The starting design is an antibody Fv modelled against a YlxR domain-containing protein from Actinomycetes. All structures and binding effects here are predictions from computer models, and none has been measured.

Target: MAGPTRTCVGCRSRVPASDLLRFVAVGSEGDLRLQPDPSRRLPGRGAHLHPDPACFAQAERRRAFGRALRLTGVADTGLLAEHIRAVSVPRGTTDDGAVSAPSMSSKVGRPR

Starting design: VH: QVQLVQSGAEVKKPGASVKVSCKVSGYSFTTKGVHWVRQAPGKGLEWMGGFSVFFERTIYAQKFQGRVTMTEDTSTDTAYMELSSLRSEDTAVYYCATPKSPTGFLADFDPWGRGTLVTVSS VL: QSALTQPPSASGSPGQSVTISCTGTSSDIGRYDFVSWYQQHPGKAPKLMIYEVDERPSGVPDRFSGSKSGNTASLTVSGLQAEDEADYYCSSYDSRIYGTVFGTGTKVTVL

Predicted structure:
Amino acid sequence: MAGPTRTCVGCRSRVPASDLLRFVAVGSEGDLRLQPDPSRRLPGRGAHLHPDPACFAQAERRRAFGRALRLTGVADTGLLAEHIRAVSVPRGTTDDGAVSAPSMSSKVGRPR
Amino acid sequence: QVQLVQSGAEVKKPGASVKVSCKVSGYSFTTKGVHWVRQAPGKGLEWMGGFSVFFERTIYAQKFQGRVTMTEDTSTDTAYMELSSLRSEDTAVYYCATPKSPTGFLADFDPWGRGTLVTVSS
Amino acid sequence: QSALTQPPSASGSPGQSVTISCTGTSSDIGRYDFVSWYQQHPGKAPKLMIYEVDERPSGVPDRFSGSKSGNTASLTVSGLQAEDEADYYCSSYDSRIYGTVFGTGTKVTVL
């Protein structure tokens, strides 16, 4: 018995829903935000995306978020980006961050 | 107009380190990462790593983990790549490059520096 | 880290067209539109000719065009000119490394 499949709004692949991050629009016109829904329990129209920075970037380039959620305005994608950044741990980086959070350079110009 | 100006050619002995610089001019250093790509004589292009704007940190290609450090100095708009424990197979031209746009996502390098030849010989 | 596969060489006469393939996997070419092509003349840095599969940077003539299907991207150079003789590399984002993978390179000869 296979679970449902969904289309990633970034790469447009149809894959099992368990491979994708569901998200919904929350708030009101003028203050819409894309809310990650990793448990897939939030009400309303949802859309799906690989939790991969490249799929996020591709969805933004194609303006796929508004289209997939049938939005009448622009939604803030910040929470969705933060979620993807948190769960996407690049392979082949310096280390695994054994004593603290993953090793990340601060966004203050360039790392030293 | 964006320009990347690299330091001059270097000759090193095996086991030494080299530090190549890449001065960026013509745009805000804070909006794009600098990446490093090398090319051995007669060979293809090899990505070494660079600063990822999305991850807000430097990502290194696995082949170079532990031998390479990439840093940037925002006060001089200069990026650096330091490669240690040099071997003869590290002889190559080392390029710095920047992604054309953040949405190009590490694959659309423009512009490139002119390259820095590093020769490793005894 | 695997390279994207390109034919080692390609050739054409002036005025003809040459198409270069770049084959990857579902983790790179097959998944994303972050595919680029570079031209490199001897002794020079690579020059971006195509990005995002089919977009041209300012100053690149429209006789350079790109496309992709499945795991394979293609660069077509139409109306070949002597200055098109160069090495050509593709690149793609690769989700397995969160970084860039380059193709093996293709030497284009104008006959």
């Amino acid at each position: 018995m296979a679970g449902p499949t969904r289309t990633c709004v970034g790469c447009r692949s149809r894959v099992p829903a368990s491979d994708l991050l569901r998200f919904v629009a929350v708030g009101s016109e003028g203050d819409l935000r894309l809310q990650p829904d990793p448990s897939r329990r939030l009400p309303g129209r949802g859309a799906h995306l690989h939790p991969d920075p490249a799929c996020f970037a591709q969805a933004e380039r194609r303006r796929a978020f508004g289209r997939a959620l049938r939005l009448t305005g622009v939604a803030d994608t910040g929470l969705l980006a933060e979620h993807i950044r948190a769960v996407s741990v690049p392979r082949g980086t310096t280390d695994d961050g054994a004593v603290s959070a993953p090793s990340m350079s601060s966004k203050v110009g360039r790392p030293r | 107009q964006v320009q990347l100006v690299q330091s001059g050619a270097e000759v090193k002995k095996p086991g030494a380190s080299v530090k190549v610089s890449c001065k960026v001019s013509g745009y805000s250093f804070t909006t794009k990462g600098v990446h490093w790509v090398r090319q051995a004589p007669g060979k293809g292009l090899e990505w070494m790593g660079g600063f990822s704007v999305f991850f807000e940190r430097t990502i290194y290609a696995q082949k170079f983990q532990g031998r390479v450090t990439m840093t940037e100095d925002t006060s001089t708009d200069t990026a650096y790549m330091e490669l240690s424990s040099l071997r003869s197979e590290d002889t190559a031209v080392y390029y710095c490059a920047t992604p054309k746009s953040p949405t190009g996502f590490l694959a659309d390098f423009d512009p490139w520096g002119r390259g820095t030849l590093v020769t490793v010989s005894s | 880290q695997s390279a994207l596969t390109q034919p080692p060489s390609a050739s054409g006469s002036p005025g003809q067209s040459v198409t270069i393939s770049c084959t990857g996997t579902s983790s790179d070419i097959g998944r994303y539109d972050f595919v680029s092509w570079y031209q490199q003349h001897p002794g020079k840095a690579p020059k971006l000719m195509i990005y995002e599969v089919d977009e041209r940077p300012s100053g690149v003539p429209d006789r350079f065009s790109g496309s992709k299907s499945g795991n394979t991207a293609s660069l077509t150079v139409s109306g070949l000119q002597a200055e098109d003789e160069a090495d050509y590399y593709c690149s793609s984002y690769d989700s397995r490394i969160y970084g860039t993978v380059f193709g093996t390179g293709t030497k284009v000869t104008v006959l």

Residues are numbered sequentially along each chain, not by an antibody scheme.

The Fv sits on a target helix running from about Pro53 to Arg62, and on a second stretch from Ile84 to Thr93. Heavy-chain Phe54 and Phe55, in CDR-H2, lie where these segments meet, beside the target's Pro53. Heavy-chain Phe105 and light-chain Tyr32, Phe34 and Tyr93 gather around the target's Ala54. Light-chain Asp33 and Glu52 form salt bridges with the helix's arginines, while several heavy-chain residues reach Arg110 in the target's tail.

## Mutant 1

If the binder is given light-chain E55L/I97L, it is predicted to bind the target about as well as before. Position 55, in CDR-L2, makes no lasting contact as glutamate or leucine. Ile97, in CDR-L3, only grazes the target's Arg91, and leucine loses that touch as the pose shifts. Both positions seem peripheral, and the starting design remains the current lead.

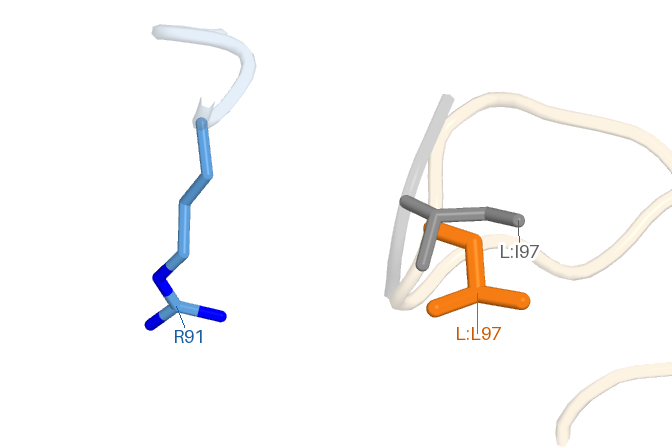
Light-chain I97L near the target's Arg91, with the old side chain in gray, the new one in orange and the target in blue. The close-ups each come from a single predicted structure, whose polar contacts are dashed; the text counts only contacts that most of the models share.

## Mutant 2

With heavy-chain F55Y/F105Y and light-chain Y93S in place, predicted binding stays level. Heavy-chain Tyr55 keeps phenylalanine's packing against the target's Pro53, Ser88 and Pro90, and adds a hydrogen bond to Ser88. In CDR-H3, the ring at 105 moves from the target's Pro53 and Ala54 to Ala57.

The small light-chain Ser93 no longer reaches the target's Ala54, and light-chain Tyr32 loses its hydrogen bond to the target's Asp52. Gains and losses may cancel, and the mutations are not kept.

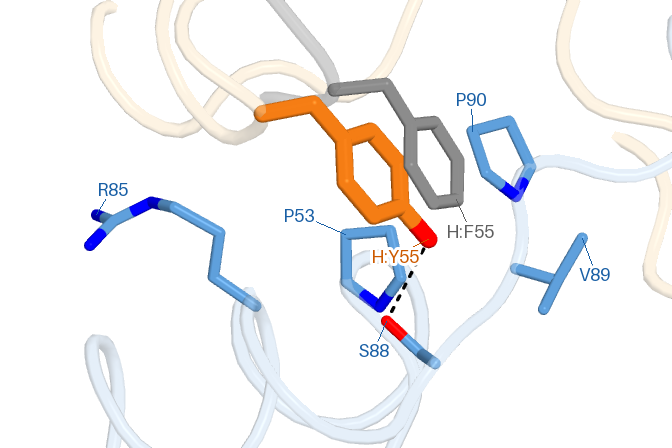
Heavy-chain F55Y beside the target's Pro53, Ser88 and Pro90.

## Mutant 3

The light-chain R31W/F34H mutations are predicted to compromise affinity severely. In the current lead, these CDR-L1 positions both touch the target: Arg31 rests against Cys11, and Phe34 covers Ala54, Ala57 and Gln58. The mutant cannot be placed reliably, so its contacts are unknown. A polar histidine may suit the two alanines poorly, or tryptophan may be too bulky. Both mutations are dropped.

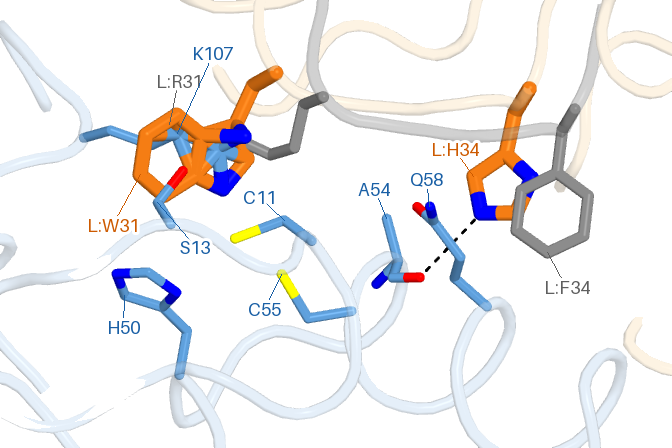
Light-chain R31W/F34H with target residues including Cys11, Ala54 and Gln58.

## Mutant 4

As far as predicted binding goes, heavy-chain V34F with light-chain D33E is neutral. Heavy-chain position 34, in CDR-H1, stays out of the interface. Light-chain Asp33 has salt bridges to the target's Arg61 and Arg62 and a backbone hydrogen bond to Gln58, whereas the longer glutamate only packs against Gln58. The contacts do not explain why this costs so little. The current lead stands.

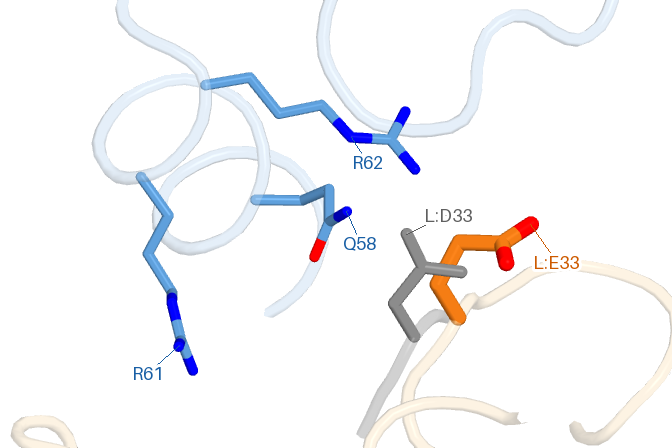
Light-chain D33E beside the target's Gln58, Arg61 and Arg62.

## Mutant 5

The mutant carrying heavy-chain V53P/L106E and light-chain Y98E is predicted to be a tighter binder than the current lead. Heavy-chain Leu106 has no steady contact, but glutamate there forms a salt bridge with the target's Arg61. Light-chain Tyr98 lies across the target's Pro53, Ser88, Val89 and Pro90, and its replacement trades that packing for a hydrogen bond to the Arg91 backbone. The heavy-chain proline loses valine's faint touch on the target's Lys107.

The pose shifts, bringing heavy-chain Thr103 and Phe105 onto the target's Ala57. Acidic side chains plausibly suit this arginine-rich surface, although no single mutation can be credited. All three are carried forward in the new lead.

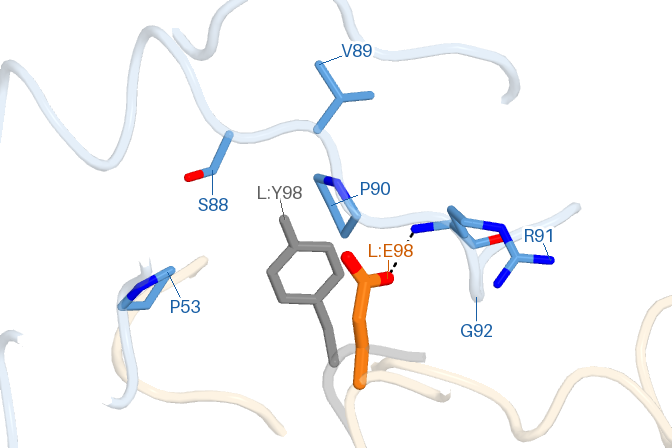
Light-chain Y98E with the target's Pro53 and the stretch from Ser88 to Gly92.

## Mutant 6

If the binder is given heavy-chain T31E/S101E, it is expected to bind the target less well. Position 31, in CDR-H1, has no stable contact before or after. In CDR-H3, Ser101 just brushes the target's Arg61, while glutamate packs against it and forms a salt bridge.

The contacts alone do not account for the decline. Heavy-chain Glu106 already pairs with that arginine, so another acid may crowd the site with negative charge, though T31E could also be responsible. Neither is kept.

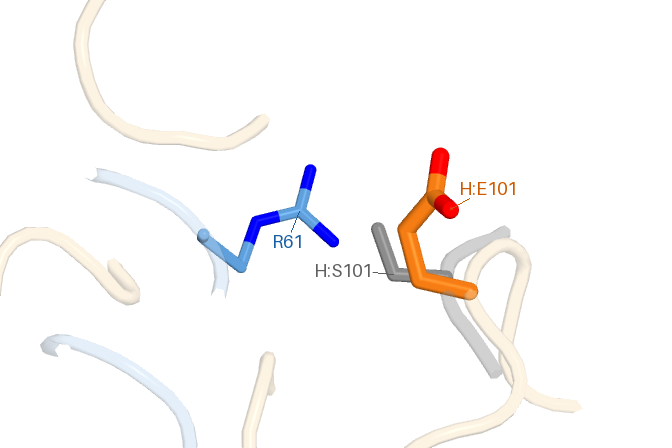
Heavy-chain S101E next to the target's Arg61.

## Mutant 7

With heavy-chain G33A/F55S in place, predicted binding falls sharply. In the current lead, Phe55 packs against the target's Pro53, Arg85 and Ser88. Serine reaches none of them, and losing that broad nonpolar face is a plausible cause. Position 33 makes no steady contact either way, but an added methyl group could disturb CDR-H1. The mutant is set aside.

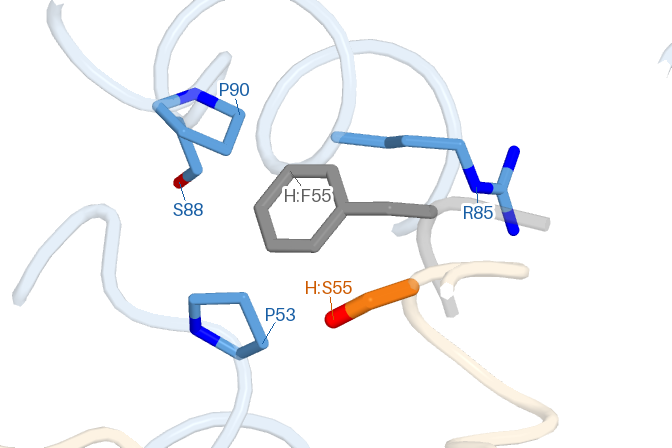
Heavy-chain F55S with the target's Pro53, Arg85, Ser88 and Pro90.

## Mutant 8

The heavy-chain F55Y/F105W mutations are expected to weaken affinity greatly. Tyr55 keeps the target's Pro53 and reaches Pro90, but gives up Arg85 and Ser88. Trp105 still touches the target's Pro53 and Ala57 but leaves Ala54.

Since F55Y was part of the neutral mutant 2, the large tryptophan may be what fits badly against the helix. The current lead has changed since then, however, so the comparison is imperfect. Both mutations are discarded.

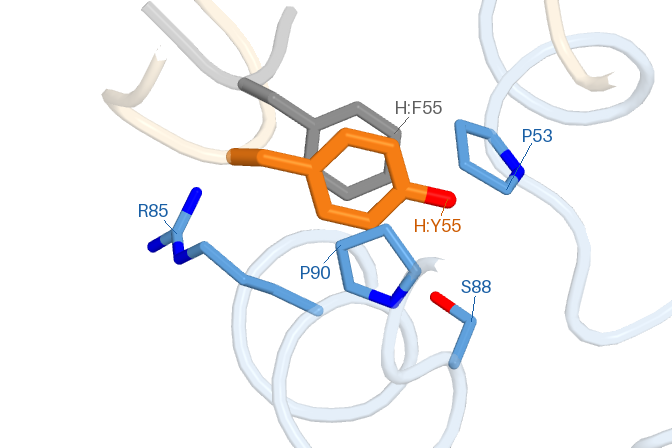
Heavy-chain F55Y among the target's Pro53, Arg85, Ser88 and Pro90.

## Mutant 9

For modelled binding, heavy-chain G33L/F55L with light-chain F34L is strongly detrimental. Heavy-chain Leu55 holds the target's Pro53 and Arg85 but loses Ser88, and Leu33 finds no lasting contact. Light-chain Leu34 only skims the target's Ala54, where phenylalanine also covered Ala57 and Gln58. Leucine is hydrophobic too, so these sites may need the breadth of a flat ring. The current lead is unchanged.

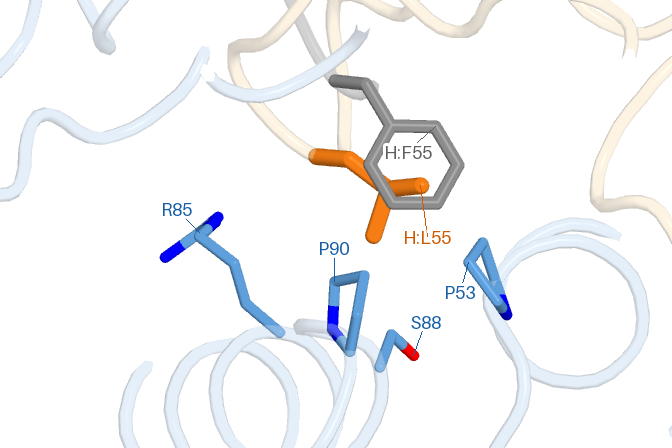
Heavy-chain F55L with the target's Pro53, Arg85, Ser88 and Pro90.

## Mutant 10

The mutant carrying heavy-chain I59N/S101N and light-chain F34G is predicted to be a far looser binder than the current lead. Its placement is too uncertain to show new contacts. Heavy-chain Ile59 and Ser101 have little or no contact in the current lead, whereas glycine removes the whole light-chain Phe34 ring from the target's helix. That is the most obvious suspect, in keeping with mutants 3 and 9. Nothing is carried forward.

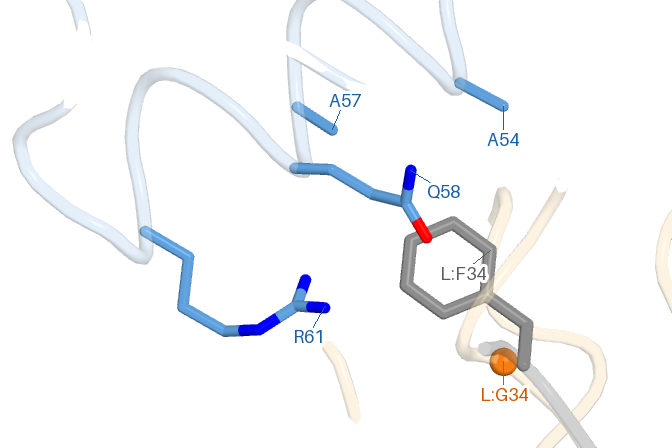
Light-chain F34G with the target's Ala54, Ala57, Gln58 and Arg61.

## Mutant 11

If the binder is given heavy-chain F51W/F55V and light-chain R31V, it is expected to bind much worse. Heavy-chain Val55 retains only the target's Pro53, and position 51 has no steady contact with either ring. Light-chain Val31 keeps the target's Cys11 and gains a backbone hydrogen bond to Gln58, but cannot make arginine's salt bridge to Asp52. The Fv adopts a different pose, perhaps because two anchors weaken together, and the mutant is dropped.

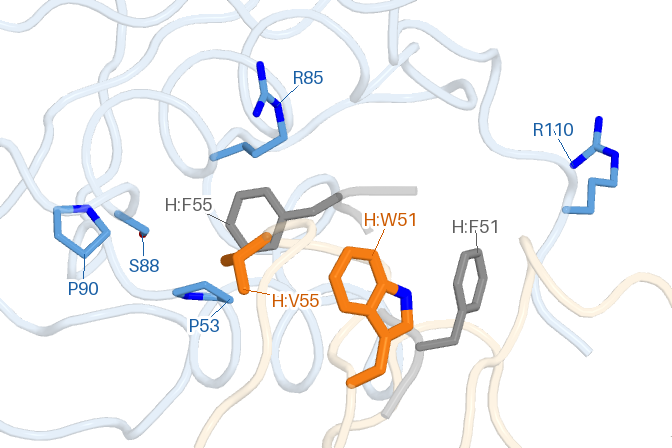
Heavy-chain F55V/F51W with target residues including Pro53, Pro90 and Arg110.

## Mutant 12

With heavy-chain S52N/S101G in place, predicted binding rises. Position 52, in CDR-H2, stays clear of the target, and Gly101 grazes the target's Arg61 much as serine did. The contact changes come elsewhere as the pose shifts. Heavy-chain Thr103 packs against that arginine while light-chain Glu52 stops doing so, and light-chain Glu98 settles on the target's Pro90.

Glycine may give CDR-H3 room to seat itself, which would fit the poorer results with glutamate and asparagine at 101, though S52N may contribute. This mutant becomes the current lead.

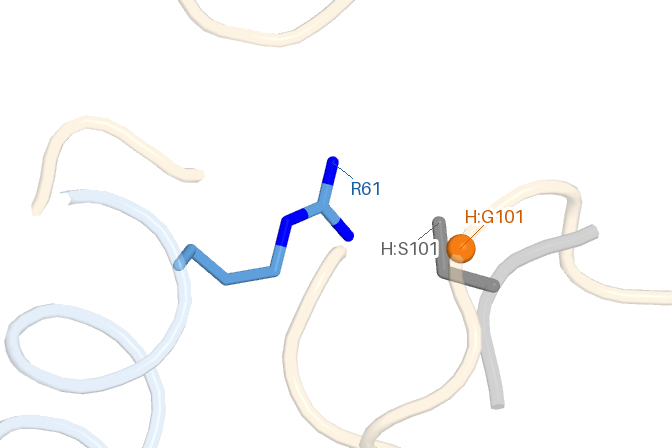
Heavy-chain S101G next to the target's Arg61.

## Mutant 13

The heavy-chain T31E/F55I/I59F mutations are predicted to reduce affinity. Phe55 now spans the target's Pro53, Arg85, Ser88 and Pro90, and isoleucine keeps only Pro53. Phe59 loses isoleucine's contact with the target's Pro90, while Glu31 makes just a glancing contact with Arg112. Both packing contacts gained in mutant 12 also disappear. Thinner coverage of the target's Pro90 may explain the loss, and the current lead stays.

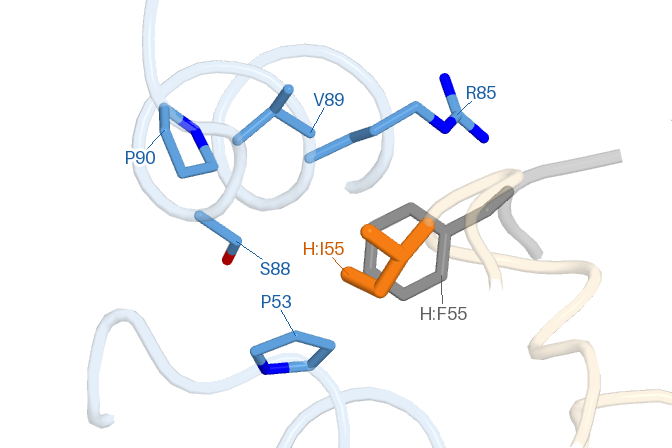
Heavy-chain F55I with the target's Pro53, Arg85, Ser88, Val89 and Pro90.

## Mutant 14

As far as predicted binding goes, heavy-chain E56T/R57K with light-chain S95Y is beneficial. In CDR-H2, Arg57 rests on the target's Pro90, while lysine lies against Thr93 in a shifted pose. Heavy-chain position 56 makes no steady contact before or after. Light-chain Tyr95, in CDR-L3, lightly touches the target's Asp52, where serine had no contact. These small changes do not clearly explain the gain. All three mutations are kept.

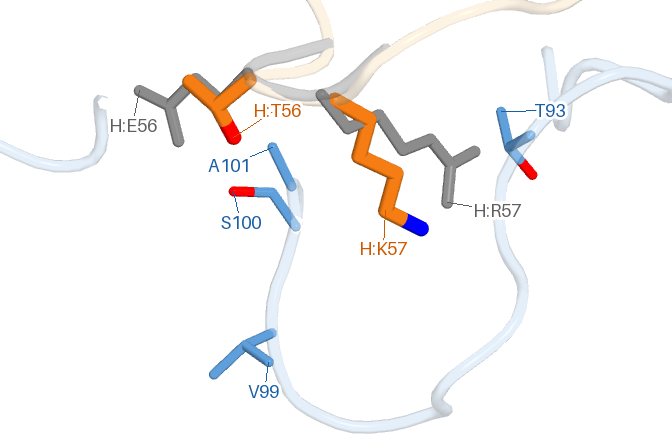
Heavy-chain R57K/E56T, with the earlier binder laid onto the new pose, and the target's Thr93, Val99, Ser100 and Ala101.

## What the predictions favor

Mutant 14 is the best design overall, with a confidently modelled interface and far better predicted binding than the start. It carries heavy-chain S52N/V53P/E56T/R57K/S101G/L106E and light-chain S95Y/Y98E.

Final design: VH: QVQLVQSGAEVKKPGASVKVSCKVSGYSFTTKGVHWVRQAPGKGLEWMGGFNPFFTKTIYAQKFQGRVTMTEDTSTDTAYMELSSLRSEDTAVYYCATPKGPTGFEADFDPWGRGTLVTVSS VL: QSALTQPPSASGSPGQSVTISCTGTSSDIGRYDFVSWYQQHPGKAPKLMIYEVDERPSGVPDRFSGSKSGNTASLTVSGLQAEDEADYYCSSYDYRIEGTVFGTGTKVTVL

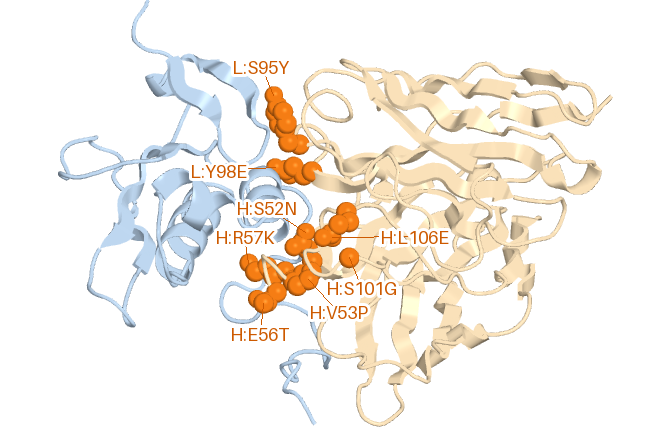
The final complex, with the target in pale blue, the binder in pale orange and side chains that differ from the start as orange spheres.

The predictions favor aromatic rings over the target's prolines and alanines. Heavy-chain Phe54, never varied, packs against the target's Pro53, Phe56, Ala81, Ile84 and Arg85, and heavy-chain Phe55 extends that cover to Ser88 and Pro90. Heavy-chain Phe105 and light-chain Phe34 lie over the target's Ala54 and Ala57.

Around this core, the models favor well-placed complementary charges. Heavy-chain Glu106 and light-chain Glu52 pair with the target's Arg61. Light-chain Asp33, Glu98 and Arg31 pair with the target's Arg62, Arg91 and Asp52, respectively. The starting contacts with the target's Arg110 are absent from the final model and appear dispensable.

Because mutations were always combined, advice on single positions is an inference. The predictions favor glycine at heavy-chain 101, and argue against non-aromatic residues at heavy-chain 55, tryptophan at heavy-chain 105, replacing light-chain Phe34, and crowding further acids around the target's Arg61.